Scientist: The target is a thioredoxin from Candidatus Parvarchaeota, possibly one domain of the full protein. Its sequence is MAENLDESTFHQTLKDTDLALVDFWAEWCMPCKMLEPVLAEVEKEMSGKLKFFRLNVDENPNIASEYGIEGIPTLIVFKQGKPLNAIVGFRPKAQLEKDINESIN

The starting design, a 68-residue helical minibinder, is NLELLERLRRERDPRRRVRLARELRRRTKGSVPEDVREDFEDYAESKNPAVERILVARIRYALRRAAQ

Co-folded model of the target and the binder:
């Protein structure tokens, strides 16, 4: 289960994490809910490679604004706080794994 | 500084982009967080459009806050 970040934990947690994926989401977002089980499967297979987090954009609007989040779901892959790639919109499992692996190479 | 950022966004010559990024970094010493100042050159050199959009958003966000 991915851990929730907020304004007080976001930057330091990502700075202290080698490779991270953050799921930017909201309660009203049906594609975000469709993505949840897909991300759970991906996390199960990739947990040794990167850590998975979530950020609720309604609860954390300043973080969403800082990172230019204009559509959700958006997944951003970070290395020690630096963005490596973003994946916007729903992706099936195989495509998501491919995109993540290409981001962290 | 926002105007200089917009000049950087429009510049397509790689060497001029780096020069503009370095100028922004120089002008923001003490007013913008250091981790964001590192993003100026990363933005200018990035070949990944998704990363470029994130970095410009972070830079613009920090410059607006510094202007207040």

Where does it sit?

Colleague: Every structure and binding outcome here is predicted by computation, not measured. The site includes a helical stretch of the target, S65 to Y67, and strand residues I76 and K82 to A86. The binder lays its fourth helix across them, while E38 and D39 on its third helix form salt bridges with the target's K82.

Scientist: Take R58F. The binder's R58, on helix 4, lies against the target's E66 and Y67, with a salt bridge and a backbone hydrogen bond to E66. Is the predicted binder stronger or weaker?

Colleague: Much weaker. The design no longer settles into a reliable pose, so its contacts can't be read. Phenylalanine cannot pair with a carboxylate, and arginine's flexible chain and positive tip probably suit E66 far better than a rigid ring does.

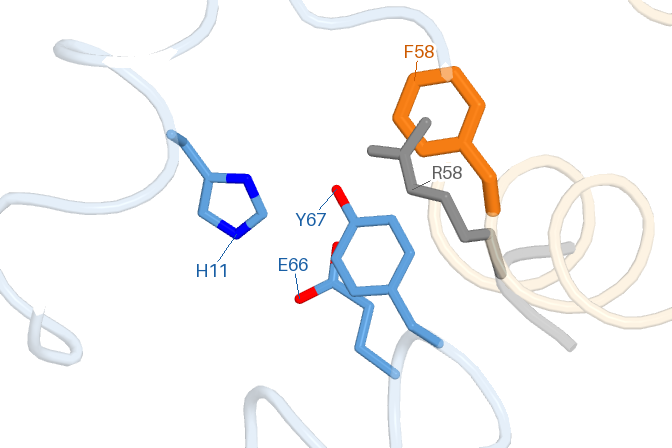
R58F near the target's H11, E66 and Y67, with the old side chain in gray, the new one in orange and target residues in blue. Each close-up shows one of several predicted models, with close polar atoms joined by dashes; the text counts only contacts that most of the models share.

Scientist: The binder's D35, on helix 3, has a hydrogen bond to the target's K82 that involves the backbone. Is D35E a predicted gain or loss?

Colleague: Seemingly a wash. The longer glutamate makes no lasting contact with the target, which suggests that bond matters little. The starting design remains the baseline.

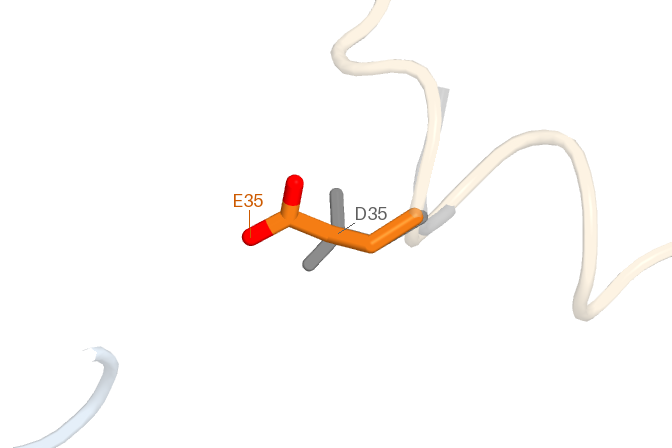
D35E, with no target residue close enough to draw.

Scientist: The binder's A57, on helix 4, only grazes the target's E66, Y67 and G68. How would A57V change engagement?

Colleague: It is predicted to weaken it. Valine rests against G68, and the binder's R53 gains a hydrogen bond to that residue's backbone, but R58 loses its backbone bond to E66. The branched side chain may nudge the helix out of place.

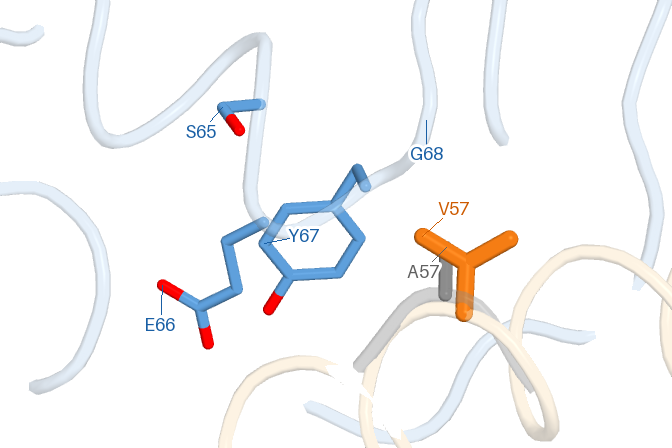
A57V beside the target's S65, E66, Y67 and G68.

Scientist: One turn along, the binder's Y61 leans on the target's S65 and E66. Is Y61R an improvement or a regression?

Colleague: A predicted regression. Arginine touches E66 and forms a salt bridge with it, but the S65 contact goes, as does R58's backbone bond to E66. Since R58 already pairs with that glutamate, another positive charge may not make up for losing the ring's broad surface.

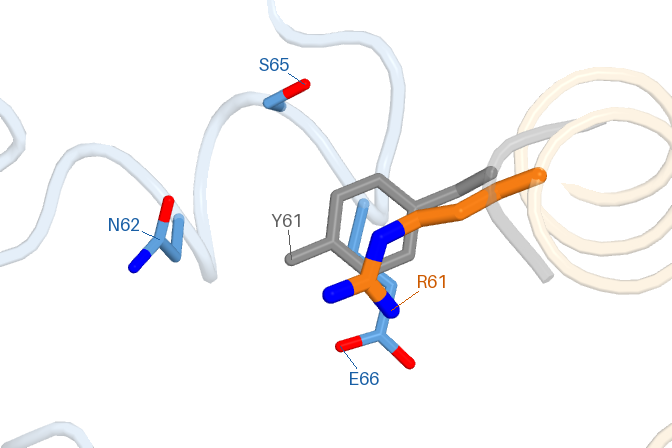
Y61R near the target's N62, S65 and E66.

Scientist: Near the start of helix 4, the binder's V51 sits against the target's L84. After V51Y, does predicted binding go down?

Colleague: Yes, sharply, and no dependable binding arrangement emerges. Tyrosine is probably too large for a spot where the helix runs close to the target's strand.

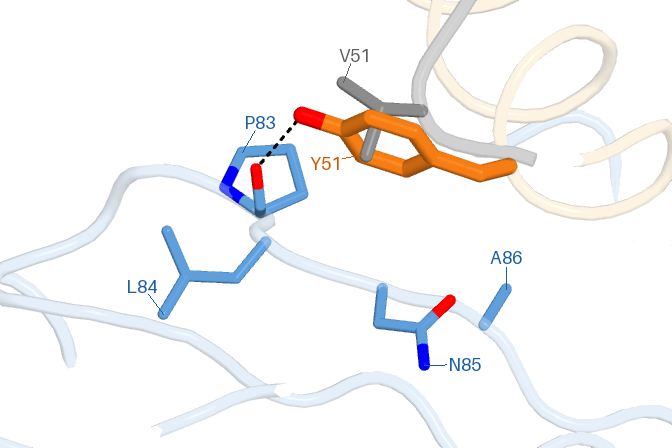
V51Y beside the target's P83, L84, N85 and A86.

Scientist: The binder's I54 nestles among the target's Y67, I76 and P83. What is the expected outcome of I54W?

Colleague: Likely much impaired relative to the baseline, with the binder's placement left uncertain. Those residues form a hydrophobic patch that isoleucine appears to fill already. Tryptophan is hydrophobic too, but its bulk would plausibly hold the surfaces apart.

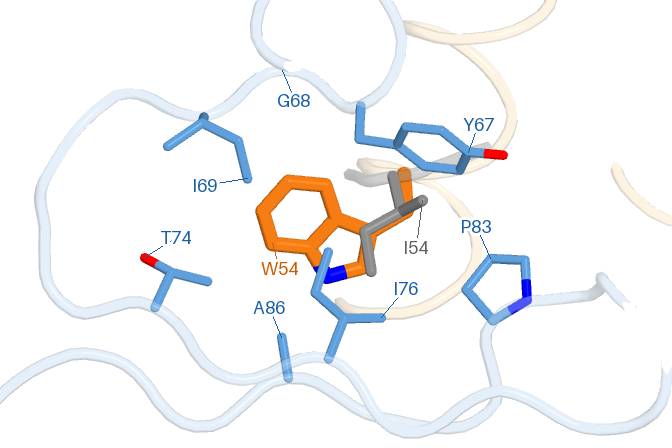
I54W among target residues including Y67, I76, P83 and A86.

Scientist: Back to the binder's A57, with its faint touch on the target's E66 to G68. Would A57S give a stronger or weaker binder?

Colleague: Stronger, by the prediction. Serine hydrogen-bonds to the backbone of the target's S65, E66 and G68, and the binder's V51 now also reaches P83. Where a helix ends, as the target's does here, backbone groups are often left without partners. A small hydroxyl can probably satisfy them, which valine's methyl groups cannot. This design becomes the baseline.

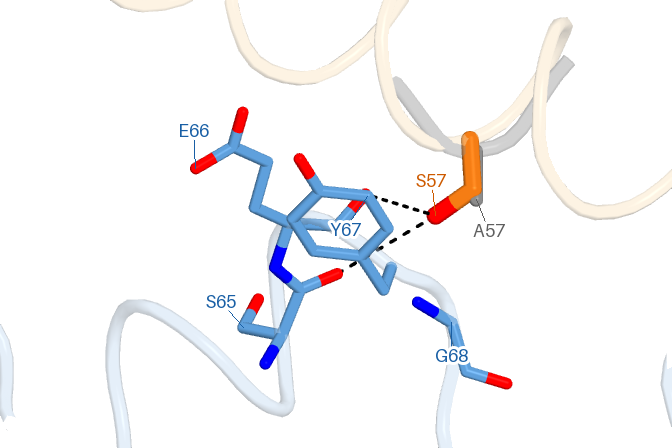
A57S beside the target's S65, E66, Y67 and G68.

Scientist: The binder's A50, on helix 4, touches the target's A86. Is A50K a gain or a loss on that baseline?

Colleague: Seemingly neither, in the prediction. Lysine keeps the contact and adds a hydrogen bond to A86's backbone. The cost of pinning down a flexible, well-hydrated side chain may cancel the benefit. Alanine stays.

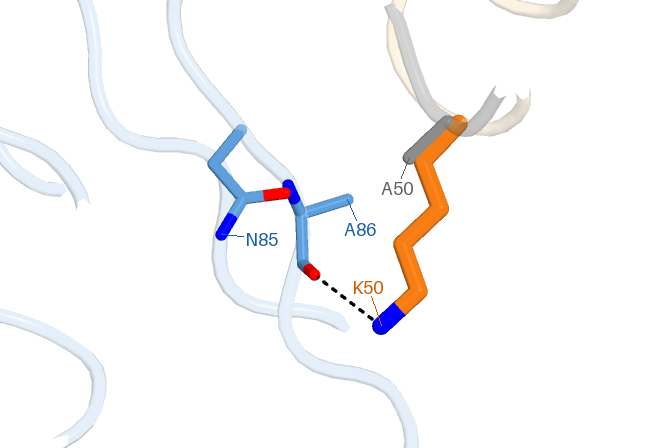
A50K next to the target's N85 and A86.

Scientist: The binder's E52 is on helix 4 but has no persistent contact with the target. How would E52K change engagement?

Colleague: It leaves predicted engagement about the same. Lysine doesn't engage the target either, so the reversed charge is probably too far from the interface to matter. The mutation is not kept.

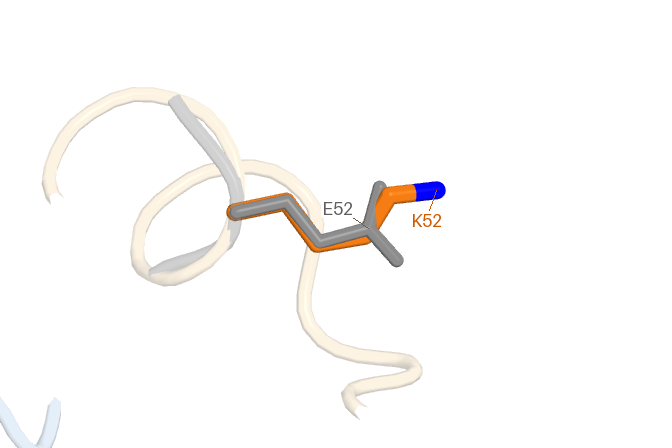
E52K, with no target residue near enough to show.

Scientist: The binder's V51 now lies against both P83 and L84 of the target. Is V51L an improvement or a regression?

Colleague: A large predicted regression. Leucine touches the same residues, yet at the other end of the helix the binder's Y61 loses the target's S65. Together with the tyrosine result, that suggests there is little room beyond valine, and that even one extra carbon can shift the helix.

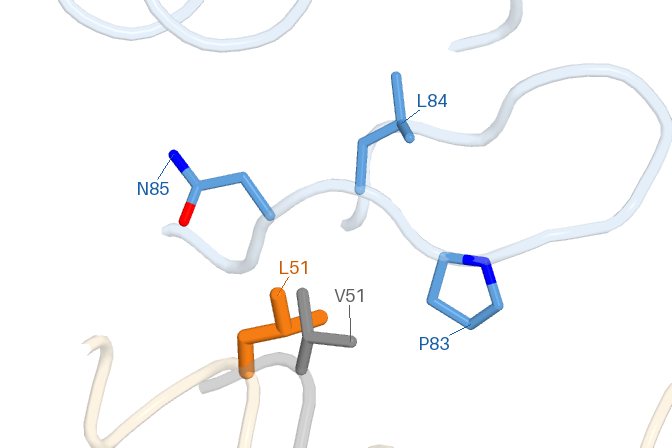
V51L beside the target's P83, L84 and N85.

Scientist: The binder's V56, also on helix 4, makes no regular contact with the target. Does predicted binding drop with V56L?

Colleague: No, it rises. Leucine stays clear of the target too, so the contacts don't explain it. Leucine generally favors helices more than valine does and might steady the binding helix. The baseline now carries A57S+V56L.

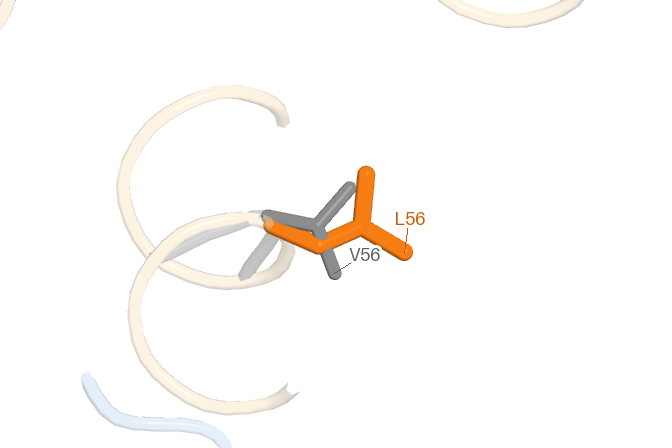
V56L, with no target residue within drawing range.

Scientist: Return to the binder's Y61, resting on the target's S65 and E66. What is expected of Y61A?

Colleague: Likely impaired relative to the baseline. Alanine is too short to keep hold of either residue. Both alanine and arginine fall short here, so the ring's coverage of S65 and E66 together seems to be what counts.

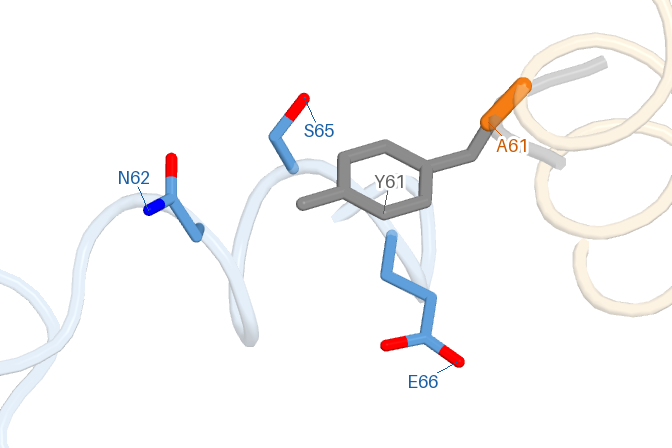
Y61A near the target's N62, S65 and E66.

Scientist: With L56 in place, consider A50K, where the binder's alanine meets the target's A86. Stronger or weaker?

Colleague: Neither; predicted binding is comparable. Lysine again touches A86 and bonds to its backbone, apparently for no net benefit, and the baseline stands.

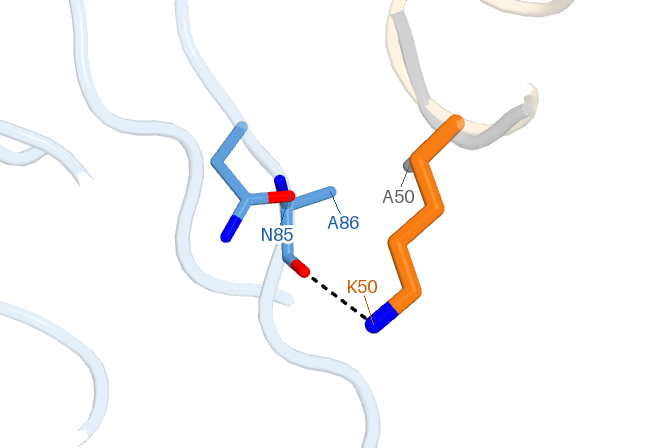
A50K alongside the target's N85 and A86.

Scientist: The binder's F40, on helix 3, has no sustained contact with the target. Is F40M a gain or a loss?

Colleague: Seemingly a gain in predicted binding. Methionine makes no such contact either, so the interface offers no direct explanation. A more flexible side chain could let the binder's helices settle together differently, though that is a guess. F40M joins the baseline.

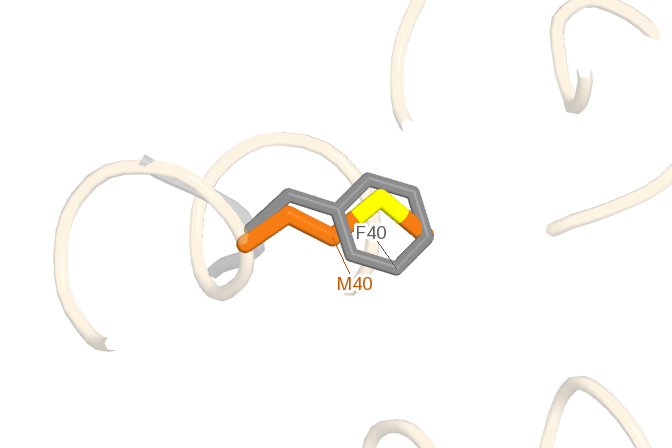
F40M, with no target residue close enough to appear.

Scientist: On the baseline with M40, the binder's A50 still meets the target's A86. How would A50K change engagement here?

Colleague: It leaves predicted engagement essentially unchanged. The same contact and backbone hydrogen bond to A86 appear. The position seems to have room for a long side chain without rewarding this one, so alanine is retained.

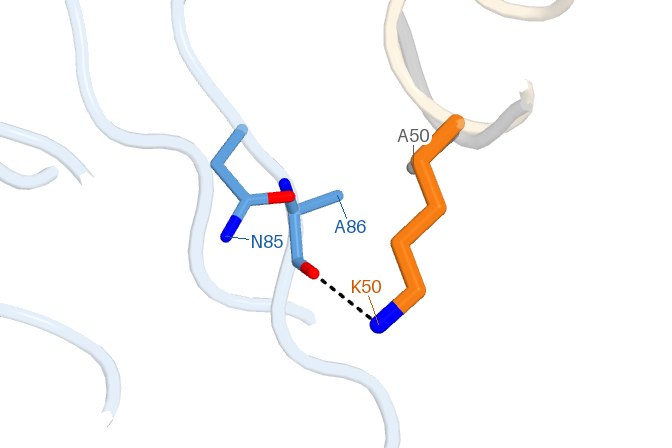
A50K with the target's N85 and A86.

Scientist: The binder's N1, in the loop that opens the chain, has no stable contact with the target. Is N1D an improvement or a regression?

Colleague: Neither; it is predicted to perform on par. Aspartate also stays off the target, so the added charge presumably has little to act on. It is not carried forward.

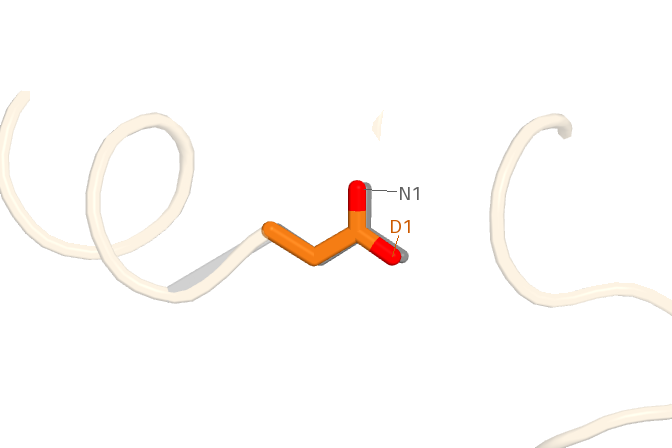
N1D, with no target residue nearby to draw.

Scientist: Which design is best overall?

Colleague: The one carrying F40M+V56L+A57S. It is predicted to bind far better than the start, with a confidently modelled interface. Its sequence is NLELLERLRRERDPRRRVRLARELRRRTKGSVPEDVREDMEDYAESKNPAVERILLSRIRYALRRAAQ

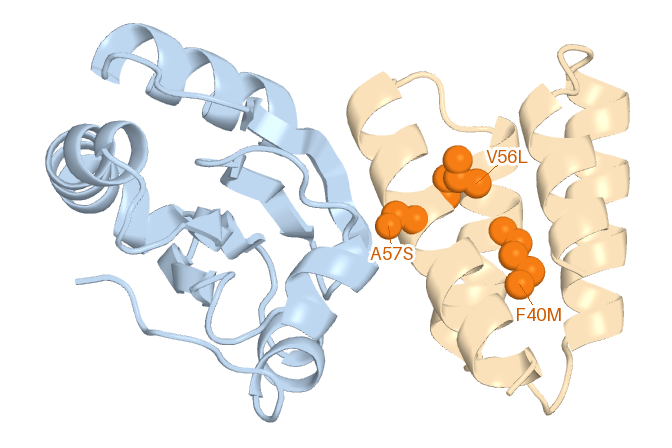
The whole final complex, with the target in pale blue, the binder in pale orange and the side chains changed by F40M+V56L+A57S as orange spheres.

Scientist: So what does this target want from a binder?

Colleague: The predictions favor a closely seated helix with modest hydrophobic side chains: isoleucine at binder position 54 against the target's Y67, I76 and P83, and valine at 51 against P83 and L84. At the end of the target's helix, they favor serine at 57 to bond with the backbone, arginine at 58 to pair with E66 and, in the final model, hydrogen-bond to Y67, and tyrosine at 61 to cover S65 and E66.

The binder's L55 on P83, N48 bonding to N85, and E38 and D39 pairing with K82 also persist, though no mutation tests them. Position 50 accepts alanine or lysine. Away from the interface, leucine at 56 and methionine at 40 help predicted binding for uncertain reasons.

The predictions argue against extra bulk at 51 or 54, valine at 57, phenylalanine at 58, and trading the ring at 61 for arginine or alanine. A new hydrogen bond or salt bridge does not by itself improve predicted binding, and it seems to help only when the helix keeps its fit.